Scientist: Which surface of the target, NADH-quinone oxidoreductase subunit E from Pseudomonadales, does this 64-residue minibinder cover?

Target: MWTVDLSSTMSEMIATTKKQSRQLSAEEIREIEHEKTHYPYTQAVGLEALKIVQKHQGWVSDESLLAVAEYLDIPVADLEGVATFFNMIFRRPVGKNVICLCDSVACWMLGCDDLKAQITSRLGIEYGETTEDGEFTLLPVPCLGACDKAPVLMVGRETHRHVDPENLDQLLNELQRENTKSKKTM

Starting binder: SDDEKEELFEQIEFYAKKEPPSAALVVLDAKRKGIDKEEIKEEVRKVFSDHPEYIIYIKKRFLN

In silico complex, binder last:
């Protein structure tokens, strides 16, 4: 126990041991404030704020989630609960290409199980995993009413419909070629 | 209050059209403010009538 000036030392210690929050960057704050001008209900900005953080950080850590919740005065549990809606917000580090595949029973019957097996075989990953080279992550998503266009998968924000084993291979080939270009120019 | 409920339900309807996951934040805020769950479920059913998968997801995840 500290003897002199205990108030200041205790505050520092409590902040250190309690803190999982981080300070949002000036750029993150500027972009969040900009989005607030488009939203008639400030707490609904929470998802856009998480998207902004994800754009800057690549994913949303616990520290970032807490920072957004504190900044917007949204209960942390509420923001956490919405963050995983449709796998829009990544709560762990993810690969450059995030493949989202419908795992509902209806989509399983329409061939999504075979596509999952193909991705697993080719990339060596299961749901929730990232390839060792950091290029791909595979995530499940609920069926969003697109069964008439099944099998459906998403890469990032792009939706691919009527996916079959041949065009899946072509898509993965294109994504790997694009990643090689990005590494070369970086 | 009834005024607060009406305002929140208007926001749920607005975000249901604009960005469904943002509507879920308003749903959670309504629940936290003590608005009756059955009234919230009915509003969710109304505003997402063309998207029953969203109704099921929101009710099971947030209104259970």
């Amino acid at each position: 126990m500290w003897t002199v000036d205990l108030s200041s030392t205790m505050s520092e210690m409590i902040a250190t041991t309690k803190k999982q929050s981080r300070q949002l960057s000036a750029e993150e704050i500027r972009e969040i404030e900009h989005e607030k001008t488009h939203y008639p209900y400030t707490q609904a900005v929470g998802l856009e704020a998480l998207k902004i953080v994800q754009k800057h950080q690549g994913w949303v850590s616990d520290e970032s989630l807490l920072a957004v919740a504190e900044y917007l005065d949204i209960p942390v549990a509420d923001l956490e609960g919405v963050a995983t809606f449709f796998n829009m917000i990544f709560r762990r580090p993810v690969g450059k290409n995030v493949i989202c595949l419908c795992d509902s029973v209806a989509c399983w019957m329409l061939g999504c199980d075979d596509l999952k097996a193909q991705i697993t075989s080719r990339l060596g990953i299961e749901y929730g995993e990232t390839t060792e080279d950091g290029e791909f992550t595979l995530l499940p998503v609920p069926c969003l009413g697109a069964c008439d266009k099944a099998p459906v998968l998403m890469v990032g924000r792009e939706t691919h419909r009527h996916v079959d084993p041949e065009n899946l291979d072509q898509l993965l080939n294109e994504l790997q070629r694009e990643n090689t270009k990005s590494k070369k120019t970086m | 209050s009834d005024d607060e409920k009406e305002e929140l339900f208007e926001q749920i309807e607005f975000y249901a059209k604009k960005e469904p996951p943002s509507a879920a934040l308003v749903v959670l805020d309504a629940k936290r403010k003590g608005i009756d769950k059955e009234e919230i479920k009915e509003e969710v059913r109304k505003v997402f009538s063309d998207h029953p998968e969203y109704i099921i997801y929101i009710k099971k995840r947030f209104l259970n």

Colleague: It covers a loop bearing target Y39, P40 and Y41, and a neighboring, mostly helical patch that includes L47, D78, G81, V82, F85 and F86. Binder helix 1 lies along the loop, helix 2 runs between the two, and helix 4 meets the patch. All structures and binding changes here are computed, not measured.

Scientist: Should I prioritize R32K?

Colleague: No, predicted binding falls. R32, on binder helix 2, rests against target P75 and forms a salt bridge with D78. The lysine variant has no reliable placement on the target. The charge is unchanged, so arginine's reach or broad guanidinium group may matter.

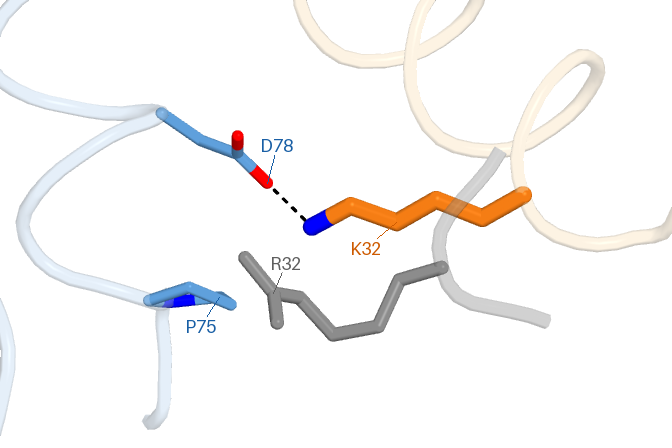
R32K near target P75 and D78, with the old side chain gray, the new one orange and target residues blue. These views use one predicted model apiece and draw its polar contacts as dashes; the text goes by what most predictions agree on, which may be fewer bonds.

Scientist: Explain what F62R does.

Colleague: It impairs predicted binding. F62, on helix 4, covers target G81 and V82, and with arginine the binding geometry becomes uncertain. A charge is probably a poor substitute for a ring on that nonpolar surface.

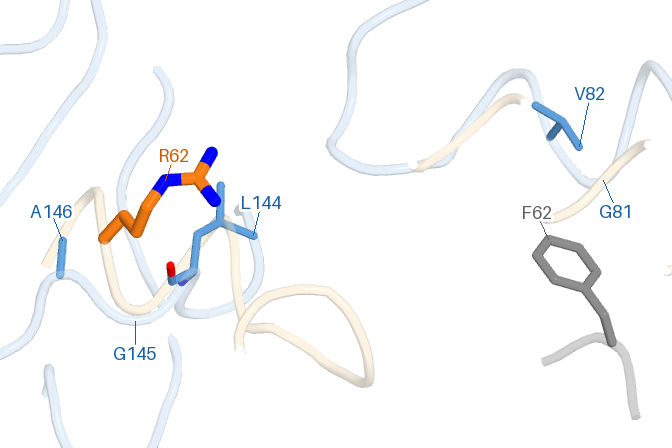
F62R overlaid on the earlier pose, near target G81, V82 and L144.

Scientist: What's Y54Q likely to do?

Colleague: Likely diminish binding. Y54, also on helix 4, leans on target F86, and the glutamine variant finds no dependable pose. Losing contact between two aromatic rings is a plausible cause.

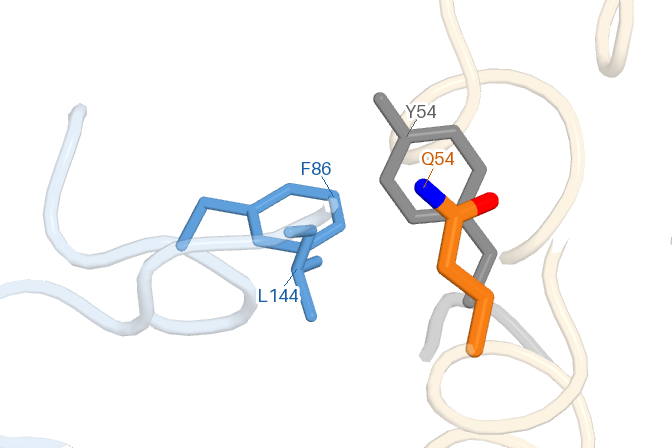
Y54Q beside target F86 and L144.

Scientist: Is the L25Y/Y54E/Y57W variant a better binder than the incumbent, our best so far?

Colleague: No, it's predicted to be poorer. L25, on helix 2, nestles among target A44, G46, D78 and V82, while binder Y54 and Y57 meet F86 and F85. The new arrangement is unresolved, and I can't apportion blame among three mutations.

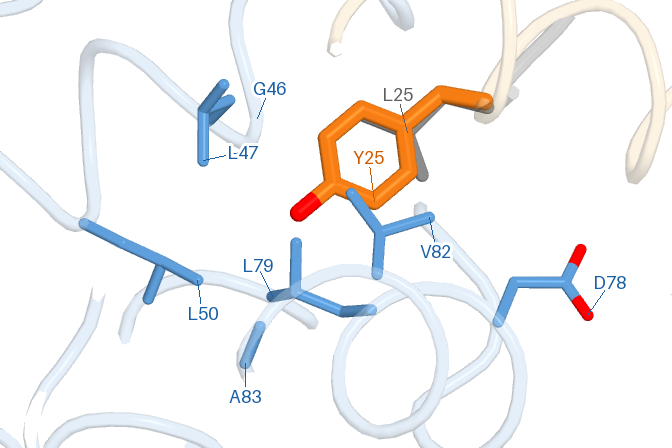
L25Y overlaid on the earlier pose, near target G46, D78 and V82.

Scientist: Give me a call on L28R: keep, cut or indifferent?

Colleague: Cut; modelled binding worsens. L28, on helix 2, lies against target D78. Arginine could in principle pair with that acid, yet no clear pose emerges. There may be too little room for it.

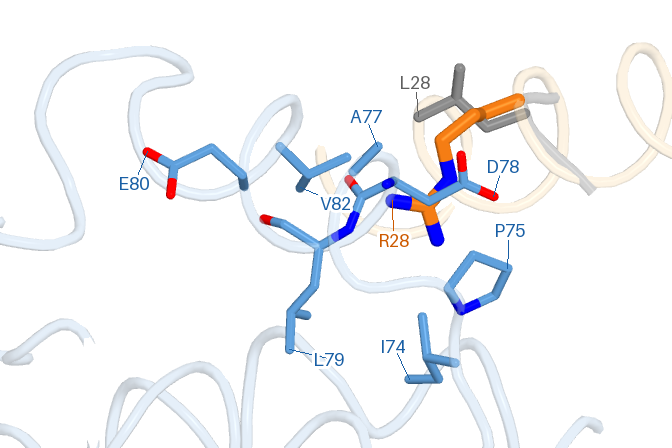
L28R overlaid on the earlier pose, near target I74, D78 and V82.

Scientist: Does E7W deserve priority?

Colleague: Yes, predicted binding rises, and this becomes the incumbent. E7, on helix 1, has no lasting contact with the target, whereas tryptophan reaches target Y41. The added aromatic contact seems to outweigh the loss of binder R61's hydrogen bond to target T84.

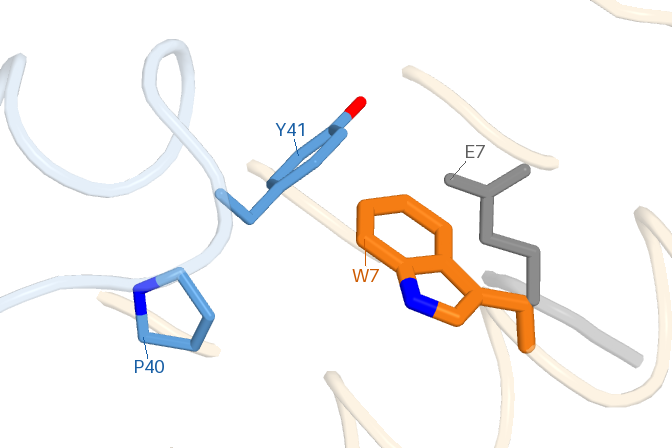
E7W beside target P40 and Y41.

Scientist: How does L25V/L28R/F62M affect binding?

Colleague: It severely impairs predicted binding. The original side chains cover a stretch of target including G46, D78, V82 and F85, and the variant can't be placed with confidence. L28R is unfavorable alone, but the shares of the other two mutations are unknown.

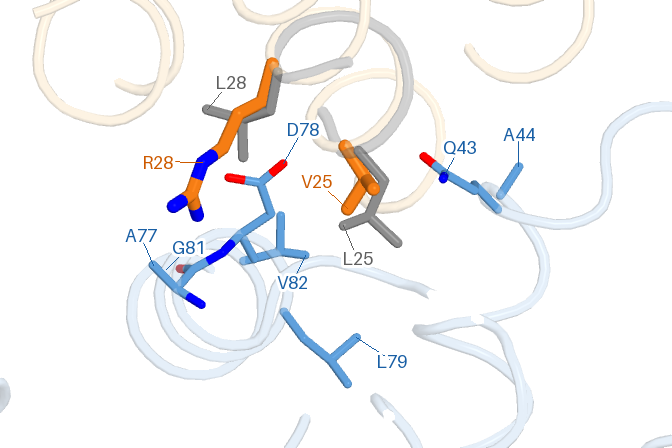
L25V and L28R overlaid on the earlier pose, near target A44, D78 and V82.

Scientist: What should I expect from D29S?

Colleague: Weaker predicted binding. D29, on helix 2, touches target Y41 and hydrogen-bonds to it. Serine does both too, so the contacts don't explain the drop.

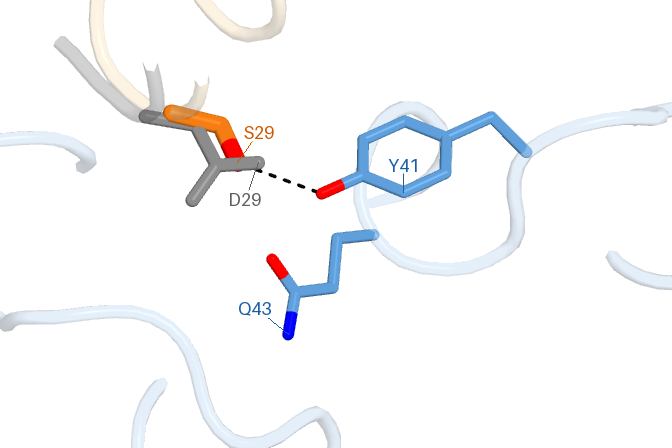
D29S beside target Y41 and Q43.

Scientist: Does E53Y beat the incumbent?

Colleague: No, it's a poorer binder in the prediction. E53, on helix 4, only grazes target C143, and tyrosine finds no stable partner. Binder R61 regains its hydrogen bond to target T84, which leaves the decline unexplained.

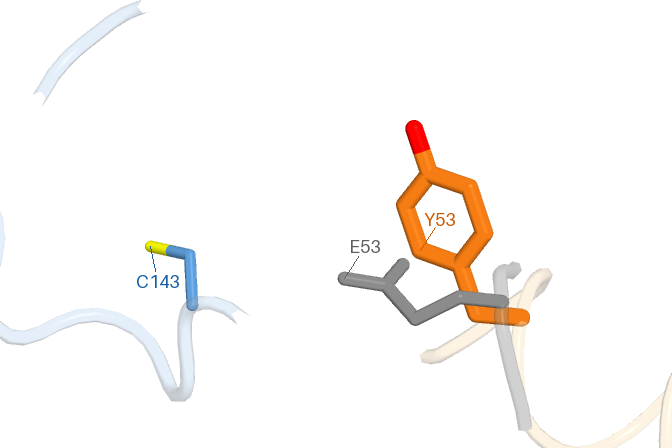
E53Y near target C143.

Scientist: Keep or cut L28A?

Colleague: Keep; computed binding improves, giving a new incumbent. Alanine still touches target D78. Binder L25 gains target I74, A24 gains F85, and Y54 shifts from F86 to F85, though F62 loses F85. A small side chain may let helix 2 settle more snugly, which would also fit arginine's result here.

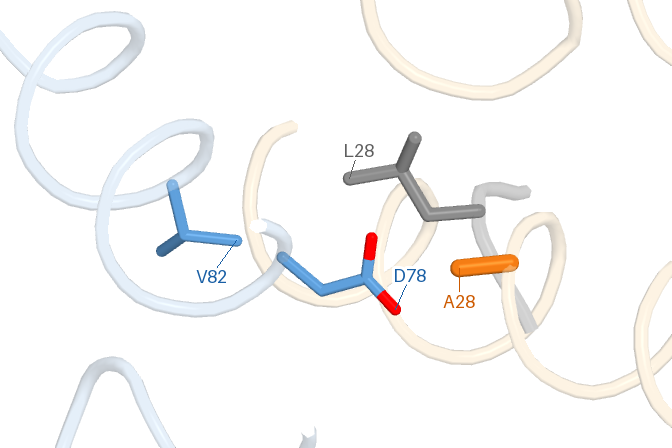
L28A beside target D78 and V82.

Scientist: Should Y15T be high on my list to make?

Colleague: Yes, predicted binding rises, so it carries forward. Y15, on helix 1, contacts target Y39 and A44; threonine retains only A44. Binder F14 picks up Y39 and Y54 recovers F86, while A24 loses F85 and L25 loses A44. Removing bulk may help the neighbors resettle, but the contacts give no clear reason.

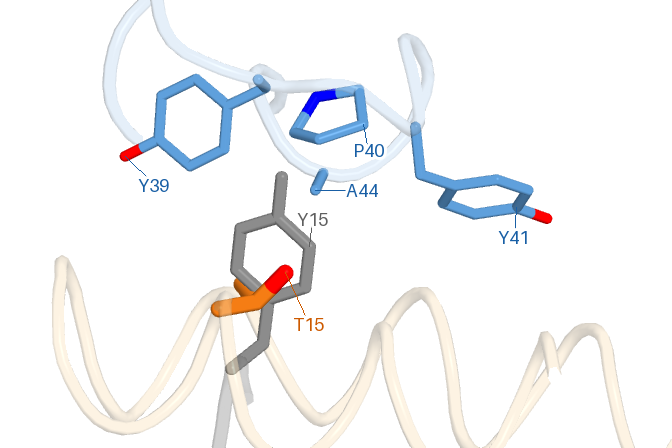
Y15T among target Y39, P40, Y41 and A44.

Scientist: Tell me what L25N does.

Colleague: It sharply impairs modelled binding. Leucine sits among target G46, I74, D78 and V82, and with asparagine no trustworthy pose remains. The two are similar in size, so burying a polar amide in this largely nonpolar site is the likely problem.

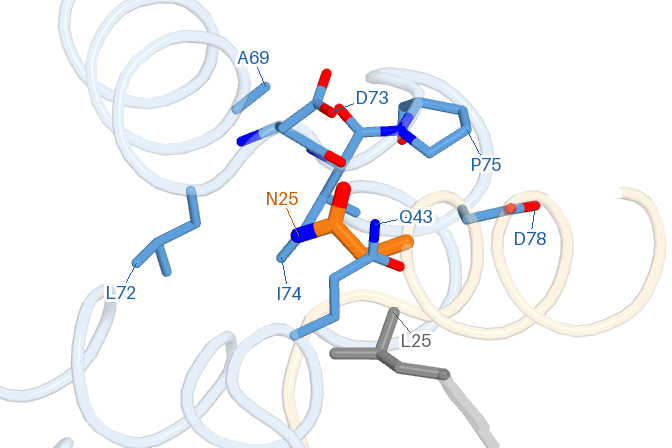
L25N overlaid on the earlier pose, near target Q43, I74 and D78.

Scientist: What's the likely effect of F14Y?

Colleague: Likely next to nothing, so the incumbent stays. Either ring on helix 1 lies against target Y39 and P40. The hydroxyl adds a hydrogen bond to the backbone of target H38, perhaps merely replacing bonds to water.

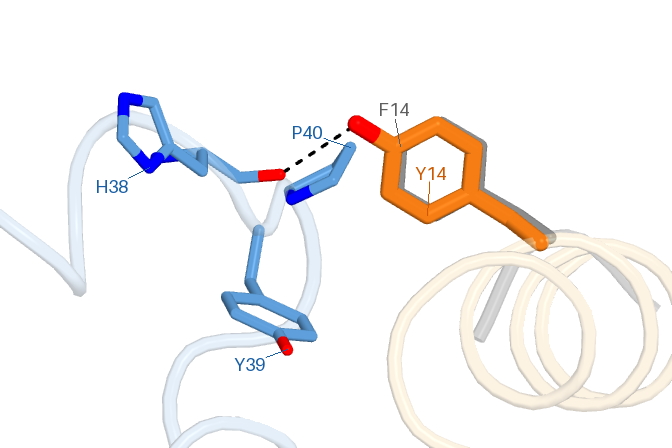
F14Y beside target H38, Y39 and P40.

Scientist: Is the L25F version better than the incumbent?

Colleague: No, they're predicted to be on par, and leucine stays. Phenylalanine keeps leucine's contacts and adds target Q43, A44 and L79. However, binder P21 loses target F86, and R32 loses a hydrogen bond to Q43. The site appears to accept a larger hydrophobe without rewarding it.

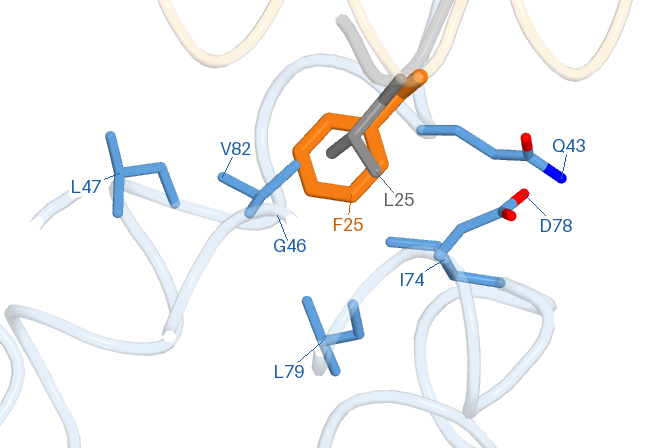
L25F among target Q43, G46, I74, D78, L79 and V82.

Scientist: What's your call on P21V/A24M/D29K?

Colleague: Keep; predicted binding improves, and it takes over as incumbent. All three lie on helix 2. Valine preserves proline's contacts with target L47, F85 and F86. Methionine reaches F85, where alanine only brushes V82. Lysine stays against target Y41 without aspartate's hydrogen bond. Elsewhere, binder Y57 gains target G81, and T15 trades A44 for Y39, which F14 loses. Fuller hydrophobic coverage could explain the gain, but no mutation can be credited alone.

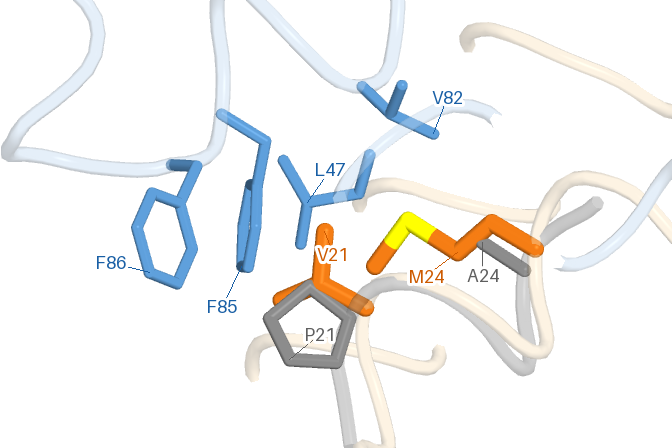
P21V and A24M near target L47, V82, F85 and F86.

Scientist: Would you prioritize R61E?

Colleague: No particular reason to; predicted binding is about unchanged, and arginine stays. R61, on helix 4, touches target G81 and hydrogen-bonds to the backbone of A77. Glutamate holds neither contact, while binder L25 regains target A44. Arginine's contacts here seem dispensable.

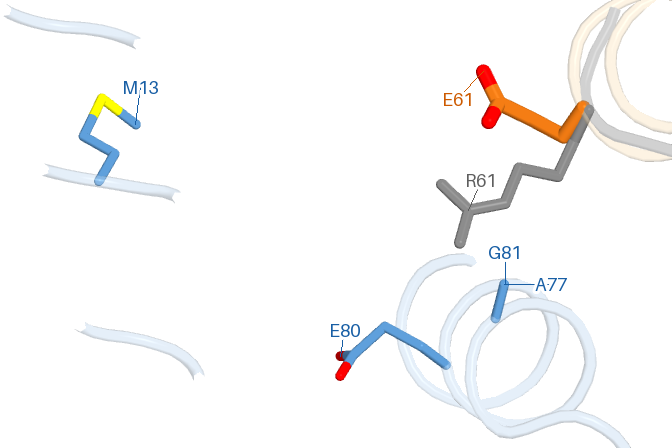
R61E near target A77, E80 and G81.

Scientist: Which design comes out best overall?

Colleague: The one carrying E7W/Y15T/P21V/A24M/L28A/D29K. It has a confidently modelled interface and is predicted to bind far better than the starting binder.

Final binder: SDDEKEWLFEQIEFTAKKEPVSAMLVVAKAKRKGIDKEEIKEEVRKVFSDHPEYIIYIKKRFLN

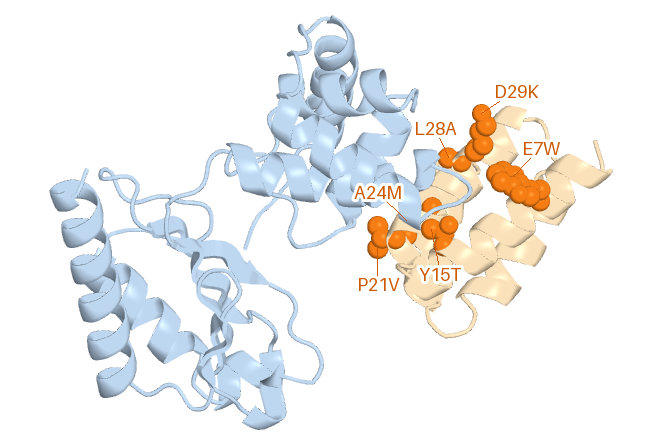
The final complex, with the target pale blue, the binder pale orange and side chains that differ from the start as orange spheres.

Scientist: So what does this target want from a binder?

Colleague: The predictions favor nonpolar coverage of both the loop and the helical patch. At the loop, that means tryptophan at binder position 7 against target Y41, either phenylalanine or tyrosine at 14 against P40, and threonine over tyrosine at 15.

At the patch, they favor leucine or phenylalanine at binder 25, a small residue at 28, and arginine at 32 to pair with target D78. Aromatic side chains suit binder 54 and 62, facing the target's stretch from G81 to F86. Binder V21 and M24 also cover F85, though they are supported only as a set with K29.

They disfavor asparagine at binder 25, glutamine at 54, arginine at 28 or 62, lysine at 32, serine at 29 and tyrosine at 53. An extra hydrogen bond is no assurance of better predicted binding: adding one at 14 or removing one at 61 makes little difference.